A tyrosine in an exposed loop, flanked by two leucines on one side and a second tyrosine on the other, was the most distinctive residue of the site studied here. The target was a DUF4183 domain-containing protein from Bacillales, possibly just one domain of it, and the binder was an antibody Fv. All structures were computer models, and every effect on binding was predicted by scoring their interfaces rather than measured.

Target sequence: MRSNDYSKHSFCTNKCSCCRCHGQICPPIWLIDFLEEIQKSKNSPLKVETFQYYTISDGEKKVYTDDDELLYYGKVGIKDPNDISFTNLFINGILQPPAIFSFQKGILTLNSIDPPLEGTPIIVQFIKIVN

Starting design: VH: QVQLVQSGAEVKKPGSSVKVSCKASGYTFTDYSINWVRQAPGQGLEWMGEILASEDKTYYNEKFKAKATITADKSTSTAYMELSSLRSEDTAVYYCARTDLRNITSFAYWGQGTTVTVSS VL: DIQMTQSPSSLSASVGDRVTITCRASQDIKKILNWYQQKPGKAPKLLIYYASKLESGVPSRFSGSGSGTDFTFTISSLQPEDIATYFCQQQYKRPATFGGGTKVEIK

Folding the sequences together gives this model.
């Protein structure tokens, strides 16, 4: 729930002024009702799709491709950044700062000075917000 | 600390069914899949399938897909495997197993095994 | 499915001997290869994972090596308590598959 509805009404600042966003004329009631229904729909929890790419560090490389994927947990591939909302990288189960990695479709690059120790699990979680 | 405790030995007639249980303790049951592995007398080990209870997802070895049904009960932290239409070649020890936190590619924890004997 | 071919099927050695077991995968499994010990009437016990990493509490006389398709398991100095059957296993791709096992006995 938004705790500051009055302060967050940047479009309309009190009960008489949906028009305040544009200053002059209130829309017909049926249109206001329709827009409020759309607003309520946007306040429902959003659904997400989650994709997880799993690999294991060899102790040497910092560039991972779709061919490096541990297939036991599925074949997901490294997603295109333009197709997803945000990404979490886990090394040995520990969430990494965004500066530690970058990716493009089919390629994950670790930006750390040293690679993870050999045998360390690396998991990339791609999260796509839908609807 | 992590324990997998299985149900006791079963002797069954051909054509019947059996349901083997695997009760997990010492960890959060929904964080790890439970795997089933069989070992026929004098033979090697065969992976049968697994269940991840948090998502109610099961994966089967195609060889056993028509034979086995794998389920779980989150409230009792127990996985089950039901074997249907039992035949003499289903005589085996059946194990449940789980991966380790440090290593997601091996079975670090095993139940004690459940012997199922199918004879007329 | 990835087939795991393990050899020998059995061996006998004296206490203190070096024992070597091999495992071959039908396709590249990187280093996702495990070794288990199984004593009669007991569940398998994990000894080695990721081809060469020693599981916690496992004596250092056990070791593993290899990558790709060819893997080796070694007991540097066989002890009486090492009488068991040893299995390799891949978990690179479902279904997980096991080698046929190697029965190790003391002469």
């Amino acid at each position: 729930m938004r705790s500051n509805d009055y302060s967050k009404h940047s479009f309309c600042t009190n009960k008489c002024s949906c028009c305040r966003c544009h200053g002059q004329i209130c829309p017909p009631i049926w249109l206001i009702d329709f827009l409020e229904e759309i607003q309520k729909s946007k306040n429902s929890p959003l659904k997400v799709e989650t994709f997880q790419y799993y690999t294991i560090s060899d102790g040497e490389k910092k560039v991972y491709t779709d061919d490096d994927e541990l297939l036991y947990y599925g074949k997901v591939g490294i997603k295109d950044p333009n197709d997803i909302s945000f990404t979490n990288l886990f090394i040995n189960g520990i969430l990494q700062p965004p500066a530690i990695f970058s990716f493009q479709k089919g390629i994950l690059t670790l930006n750390s000075i040293d690679p993870p120790l050999e045998g360390t699990p690396i998991i990339v979680q791609f999260i796509k917000i839908v609807n | 600390q992590v324990q997998l405790v299985q149900s006791g030995a079963e002797v069954k007639k051909p054509g019947s069914s059996v349901k083997v249980s695997c009760k997990a303790s010492g960890y959060t049951f929904t964080d790890y899949s439970i795997n089933w592995v069989r070992q026929a007398p004098g033979q090697g080990l065969e992976w049968m399938g697994e269940i991840l209870a948090s998502e109610d997802k099961t994966y089967y070895n195609e060889k056993f897909k028509a034979k086995a049904t794998i389920t779980a009960d989150k409230s009792t932290s127990t996985a089950y495997m039901e074997l249907s239409s039992l035949r003499s070649e289903d005589t085996a020890v059946y194990y449940c197993a789980r991966t380790d936190l440090r290593n997601i590619t091996s079975f670090a924890y095993w139940g004690q095994g459940t012997t199922v004997t199918v004879s007329s | 499915d990835i087939q795991m071919t393990q050899s020998p099927s059995s061996l006998s050695a004296s206490v203190g001997d070096r024992v070597t077991i091999t495992c071959r995968a039908s396709q590249d499994i990187k280093k996702i290869l495990n070794w288990y010990q199984q004593k009669p009437g007991k569940a398998p016990k994990l000894l080695i994972y990721y081809a060469s990493k020693l599981e916690s509490g496992v004596p250092s006389r056990f070791s593993g090596s290899g990558s790709g398709t060819d893997f080796t398991f070694t007991i540097s100095s066989l002890q009486p308590e090492d009488i068991a059957t040893y299995f390799c296993q891949q978990q690179y791709k479902r279904p997980a598959t096991f080698g046929g096992g190697t029965k190790v006995e003391i002469k």

Binder residues are marked HC or LC for the heavy or light chain, and unmarked residues belong to the target. Numbering runs sequentially along each chain instead of following an antibody scheme.

In the starting model, the central tyrosine, Y72, was met by HC E50, LC Q91 and LC R94, while LC Y92 lay along L70 and L71. HC I104 rested against Y73 and P121, LC Y50 covered I56, E118 and G119, and LC K31 formed a salt bridge with E118. Each variant was built on, and compared with, the best design up to that point, called the working design.

The first variant, I to H at HC position 104 with K to L at LC position 93, was predicted to impair binding. HC I104 in CDR-H3 had packed against Y73 and P121, and LC K93 against L71. The variant could not be placed confidently, so its contacts were unknown. A polar histidine may suit that hydrophobic patch poorly, but neither edit was tested alone.

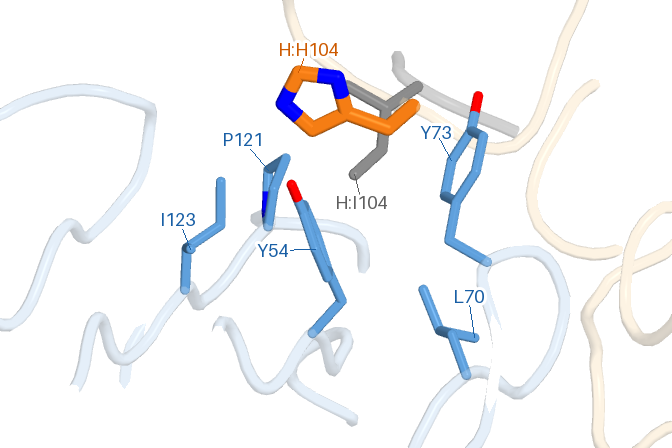
I to H at HC position 104 near Y54, Y73 and P121, with the old side chain in gray, the new one in orange and target residues in blue. Dashes in these pictures mark polar contacts in a single prediction; the text counts only contacts that most of the models share.

Combining Q to W at LC position 91 with Y to I at LC position 92 had a strongly negative predicted effect. In CDR-L3, LC Q91 had rested on Y72, while LC Y92 had covered L70 and L71 and formed backbone-to-backbone hydrogen bonds with L71 and Y72. No reliable pose emerged. Crowding by tryptophan and loss of the tyrosine ring were both plausible causes.

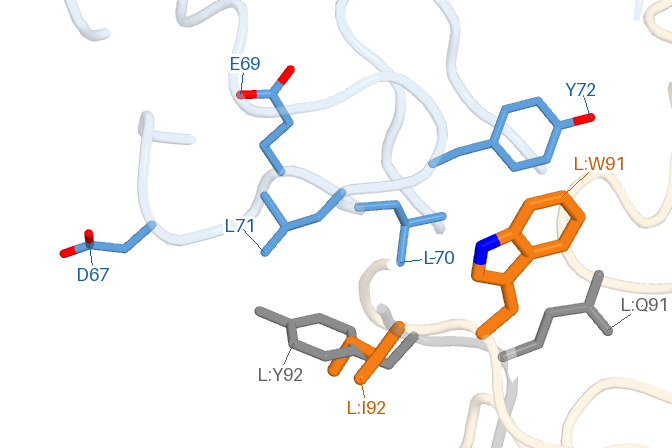
Q to W at LC position 91 and Y to I at LC position 92, with L70, L71 and Y72.

In CDR-L1, K to R at LC position 30 together with I to V at LC position 32 was expected to hurt. LC K30 had only grazed D67, whereas LC I32 had packed on L70. The shorter valine might have reached L70 less well, although the modelled pose was too uncertain to show this.

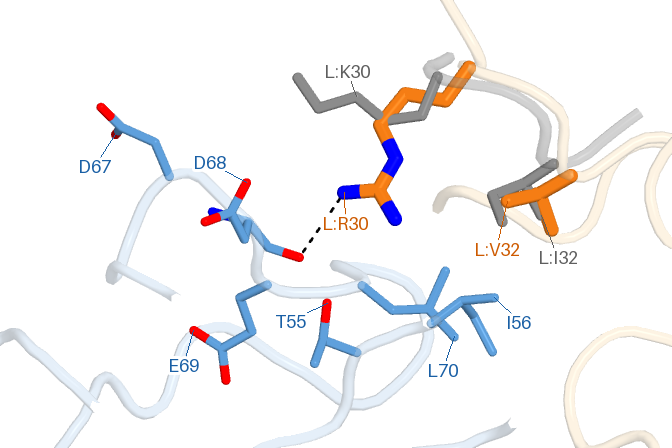
K to R at LC position 30 and I to V at LC position 32, near D67 and L70.

On its own, Y to V at LC position 92 gave what was expected to be a much weaker binder. Although no dependable pose was found, this edit isolated the tyrosine's importance. Valine retains the backbone groups that bonded to the target loop, so the broad ring probably mattered, both covering L70 and L71 and steadying that backbone pairing.

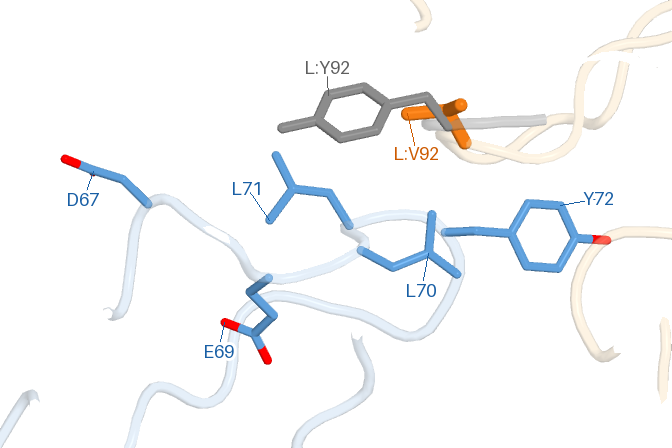
Y to V at LC position 92, beside L70, L71 and Y72.

Changing A to V at LC position 96 left predicted binding about the same. The alanine had scarcely reached Y72 and the valine packed against it, but the extra contact brought no evident benefit, and the edit was not kept.

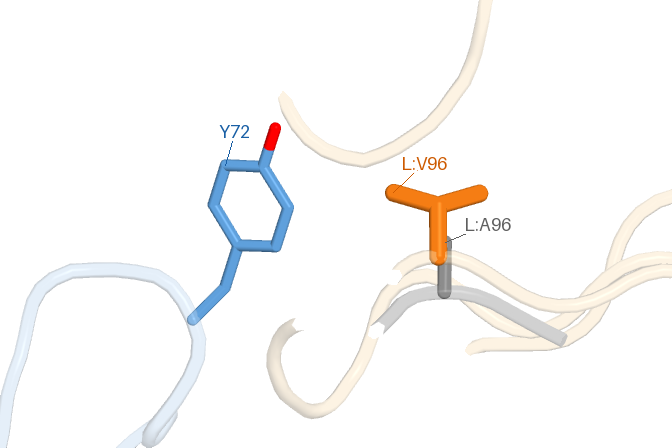
A to V at LC position 96, with Y72.

The predicted effect of Y to R at LC position 92 with R to T at LC position 94 was negative. Besides the ring over the leucines, this pair removed an arginine that had lain against Y72 and hydrogen-bonded to its backbone. Without a trustworthy pose, the loss could not be divided between the edits.

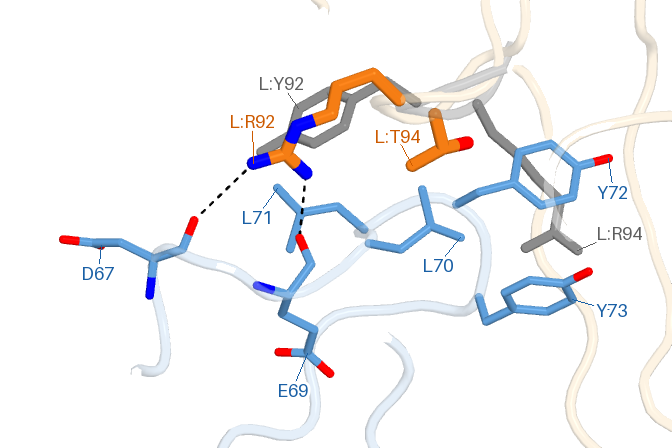
Y to R at LC position 92 and R to T at LC position 94, alongside L70, L71, Y72 and Y73.

R to K at LC position 94 was predicted to improve binding, and this variant became the working design. Lysine still packed on Y72, though the arginine's hydrogen bond was absent in this model, as was the one from HC E50 to Y72. Meanwhile HC T105 gained contact with I56. The slimmer side chain may have let the interface settle differently, but the contacts did not clearly explain the gain.

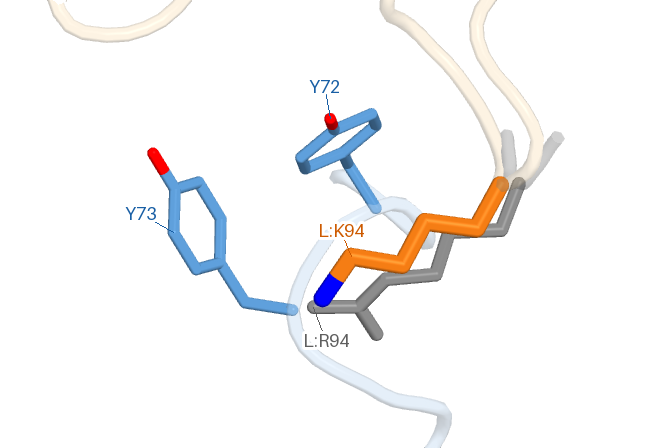
R to K at LC position 94, with Y72 and Y73.

K to R at LC position 53, paired with Y to T at LC position 92, was expected to hurt severely. In the working design, LC K53 in CDR-L2 only brushed E118 and G119, whereas LC Y92 retained its contacts and also hydrogen-bonded to the backbone of E69. The variant's placement was uncertain. Given the valine result, losing the tyrosine seemed the likelier cause.

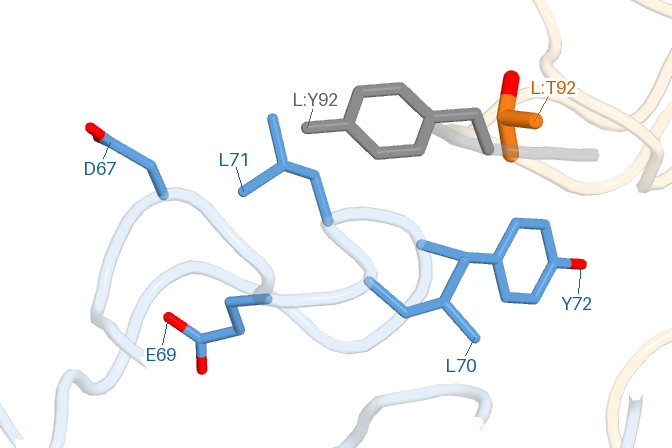
Y to T at LC position 92, near E69, L70, L71 and Y72.

A variant carrying K to N at LC position 30 and K to V at LC position 93 was predicted to impair binding greatly. LC K30, by now hydrogen-bonded to the backbone of D67, gave way to an asparagine with no stable contact. Valine still packed on L71. Elsewhere, HC T105 lost L70 and LC K53 gained G119. The lysine's reach toward the acidic D67 region may have mattered, though valine could also have disturbed CDR-L3.

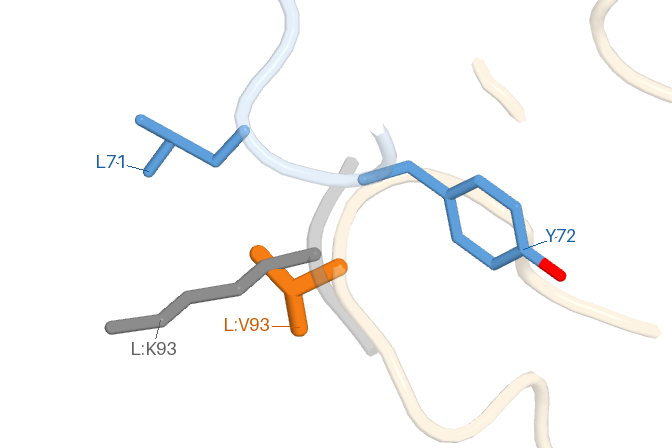
K to V at LC position 93, with L71 and Y72.

I to Y at LC position 32 with Y to F at LC position 50 was expected to help, and both edits were carried forward. Where isoleucine had packed only on L70, tyrosine spanned L70 and I56 and hydrogen-bonded to the backbone of I56. Phenylalanine gave up the bond to the backbone of S57 but still covered I56, E118 and G119. The longer reach at LC position 32 was a plausible source of the gain, although it was not isolated.

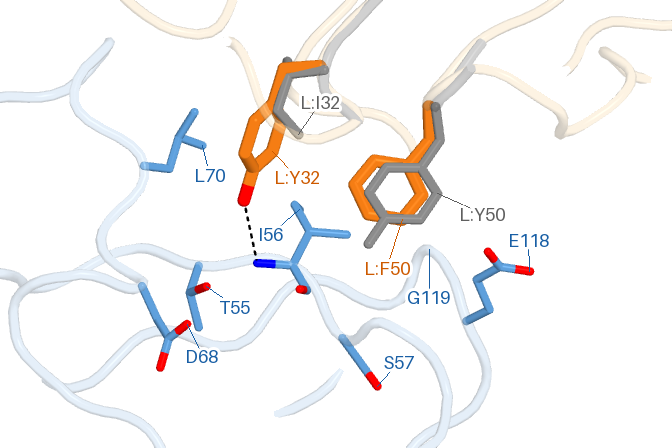
I to Y at LC position 32 and Y to F at LC position 50, among I56, S57, L70, E118 and G119.

With Q to M at LC position 91 and K to M at LC position 93, the design was expected to be a stronger binder, and it became the working design. The methionines packed on Y72 and L71 respectively, as their predecessors had, and HC I104 gained contact with Y54. Flexible, nonpolar chains probably suited these hydrophobic partners better than an amide and a charged amine, but their separate contributions were unknown.

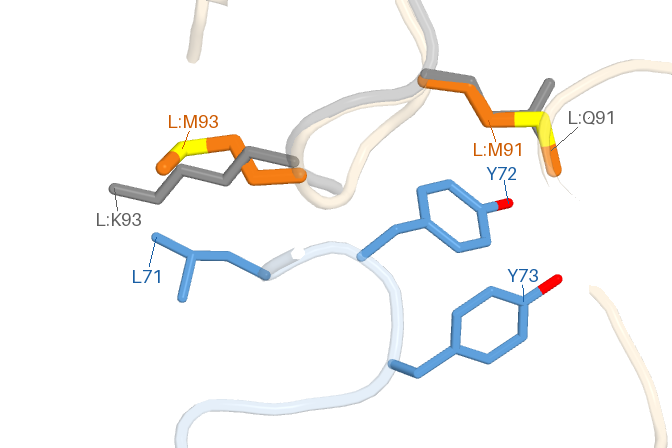
Q to M at LC position 91 and K to M at LC position 93, with L71, Y72 and Y73.

Little predicted change followed R to S at HC position 102 with E to Q at LC position 55. Serine, like arginine, only skimmed N92, G119 and P121, and LC position 55 had no persistent contact in either form. LC K53 stopped packing on E118 without evident cost. Neither edit was retained.

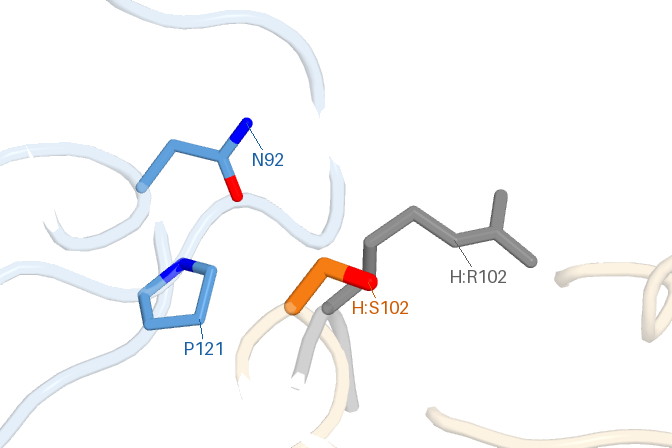
R to S at HC position 102, near N92 and P121.

S to P at HC position 33, again with E to Q at LC position 55, was predicted to be roughly neutral. Neither the CDR-H1 nor the CDR-L2 position engaged the target steadily, before or after, and the working design stood.

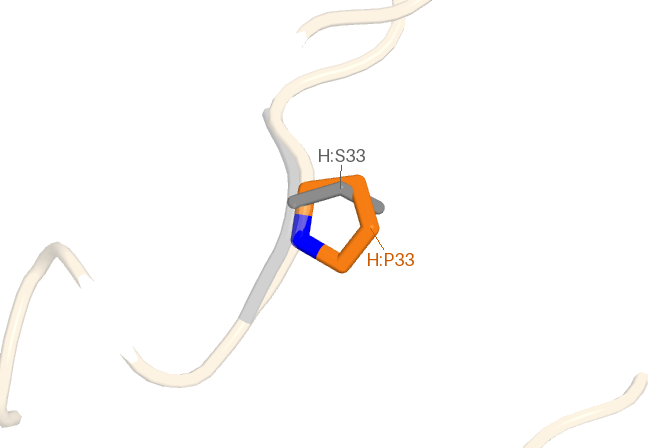
S to P at HC position 33, with no target residue close enough to be drawn.

A to P at HC position 53 was expected neither to help nor to hurt appreciably, and was not adopted. This CDR-H2 position stayed out of stable contact, and any stiffening by proline brought no apparent advantage.

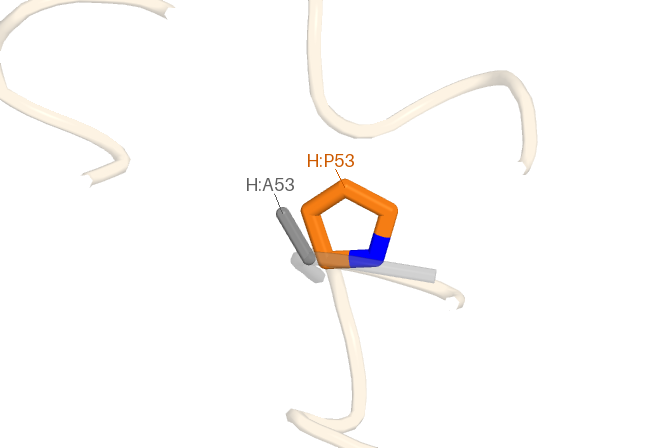
A to P at HC position 53, with no target residue close enough to be drawn.

For K to L at LC position 94, the predicted effect was negative. In the working design, the lysine both packed on Y72 and hydrogen-bonded to its backbone, and leucine preserved only the packing. This suggested that the position favored a long chain with a polar tip over a purely hydrophobic one.

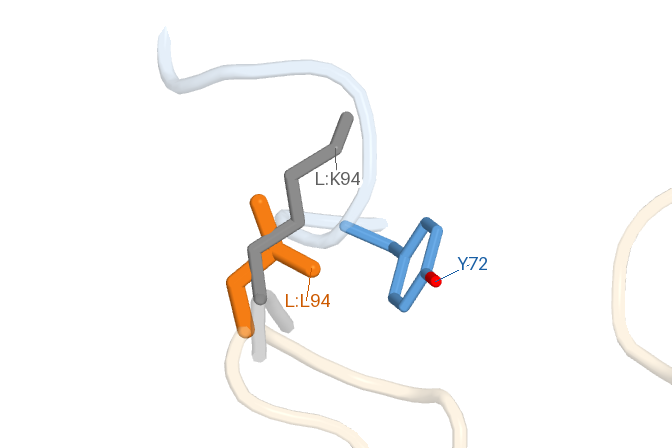
K to L at LC position 94, with Y72.

F to S at LC position 50 with S to D at LC position 52 was predicted to impair binding sharply. The serine made none of the ring's contacts with I56, E118 and G119, and the aspartate put a negative charge beside E118, which LC S52 had hardly touched. LC Y32 also lost its hydrogen bond to I56. Lost packing and charge repulsion probably outweighed a new salt bridge from LC K53 to E118 and new packing of LC A96 on Y72.

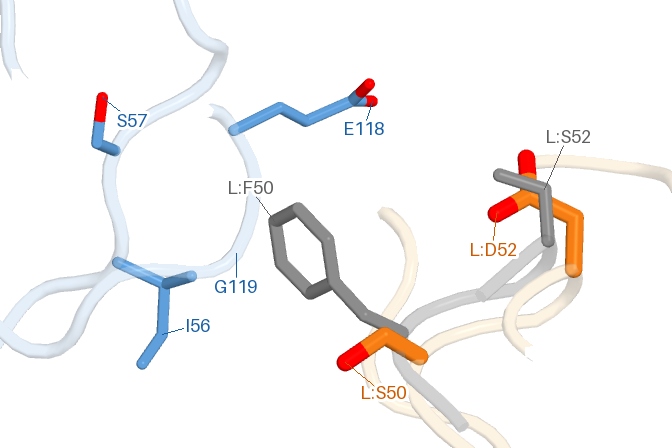
F to S at LC position 50 and S to D at LC position 52, with I56, S57, E118 and G119.

L to E at HC position 101 with R to S at HC position 102 made essentially no difference to predicted binding. The leucine's marginal contact with P121 disappeared, and the serine remained at the fringe of N92, G119 and P121. This stretch of CDR-H3 appeared to contribute little, and the edits were set aside.

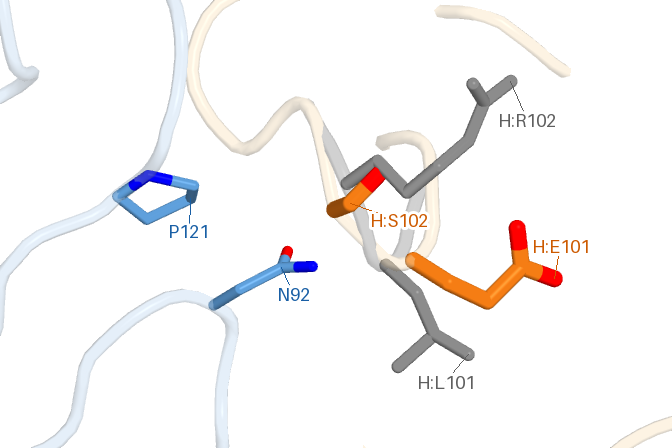
L to E at HC position 101 and R to S at HC position 102, near N92 and P121.

The best design overall therefore carried LC Y32, F50, M91, M93 and K94 with an unchanged HC. Its interface was modelled with confidence, and it was expected to be a much stronger binder than the starting design.

Final design: VH: QVQLVQSGAEVKKPGSSVKVSCKASGYTFTDYSINWVRQAPGQGLEWMGEILASEDKTYYNEKFKAKATITADKSTSTAYMELSSLRSEDTAVYYCARTDLRNITSFAYWGQGTTVTVSS VL: DIQMTQSPSSLSASVGDRVTITCRASQDIKKYLNWYQQKPGKAPKLLIYFASKLESGVPSRFSGSGSGTDFTFTISSLQPEDIATYFCQQMYMKPATFGGGTKVEIK

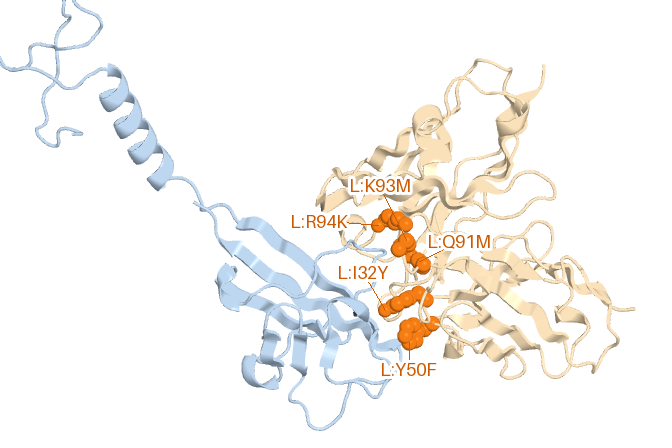
The whole final complex, with the target in pale blue, the binder in pale orange and side chains that differ from the start as orange spheres.

Taken together, the predictions favored an interface carried mainly by the LC. Along L70 to Y72, they favored tyrosine at LC position 92, flexible nonpolar methionines at LC positions 91 and 93, and lysine over arginine or leucine at LC position 94. Around I56, they favored an aromatic pair, with LC Y32 bridging to L70 and offering a hydrogen bond, and LC F50 extending over E118 and G119. LC K30 addressed the backbone of D67, LC K31 and LC K53 faced E118, and HC I104 and HC T105 added packing against Y54, I56, L70, Y73 and P121. Replacing LC Y92, especially with a beta-branched residue, was disfavored. So, on the evidence of paired edits only, were shrinking LC F50, placing an acid beside E118, shortening LC K30 and putting histidine in place of HC I104. Edits at the margins of the interface in CDR-H1, CDR-H2 and the start of CDR-H3 offered no predicted gain.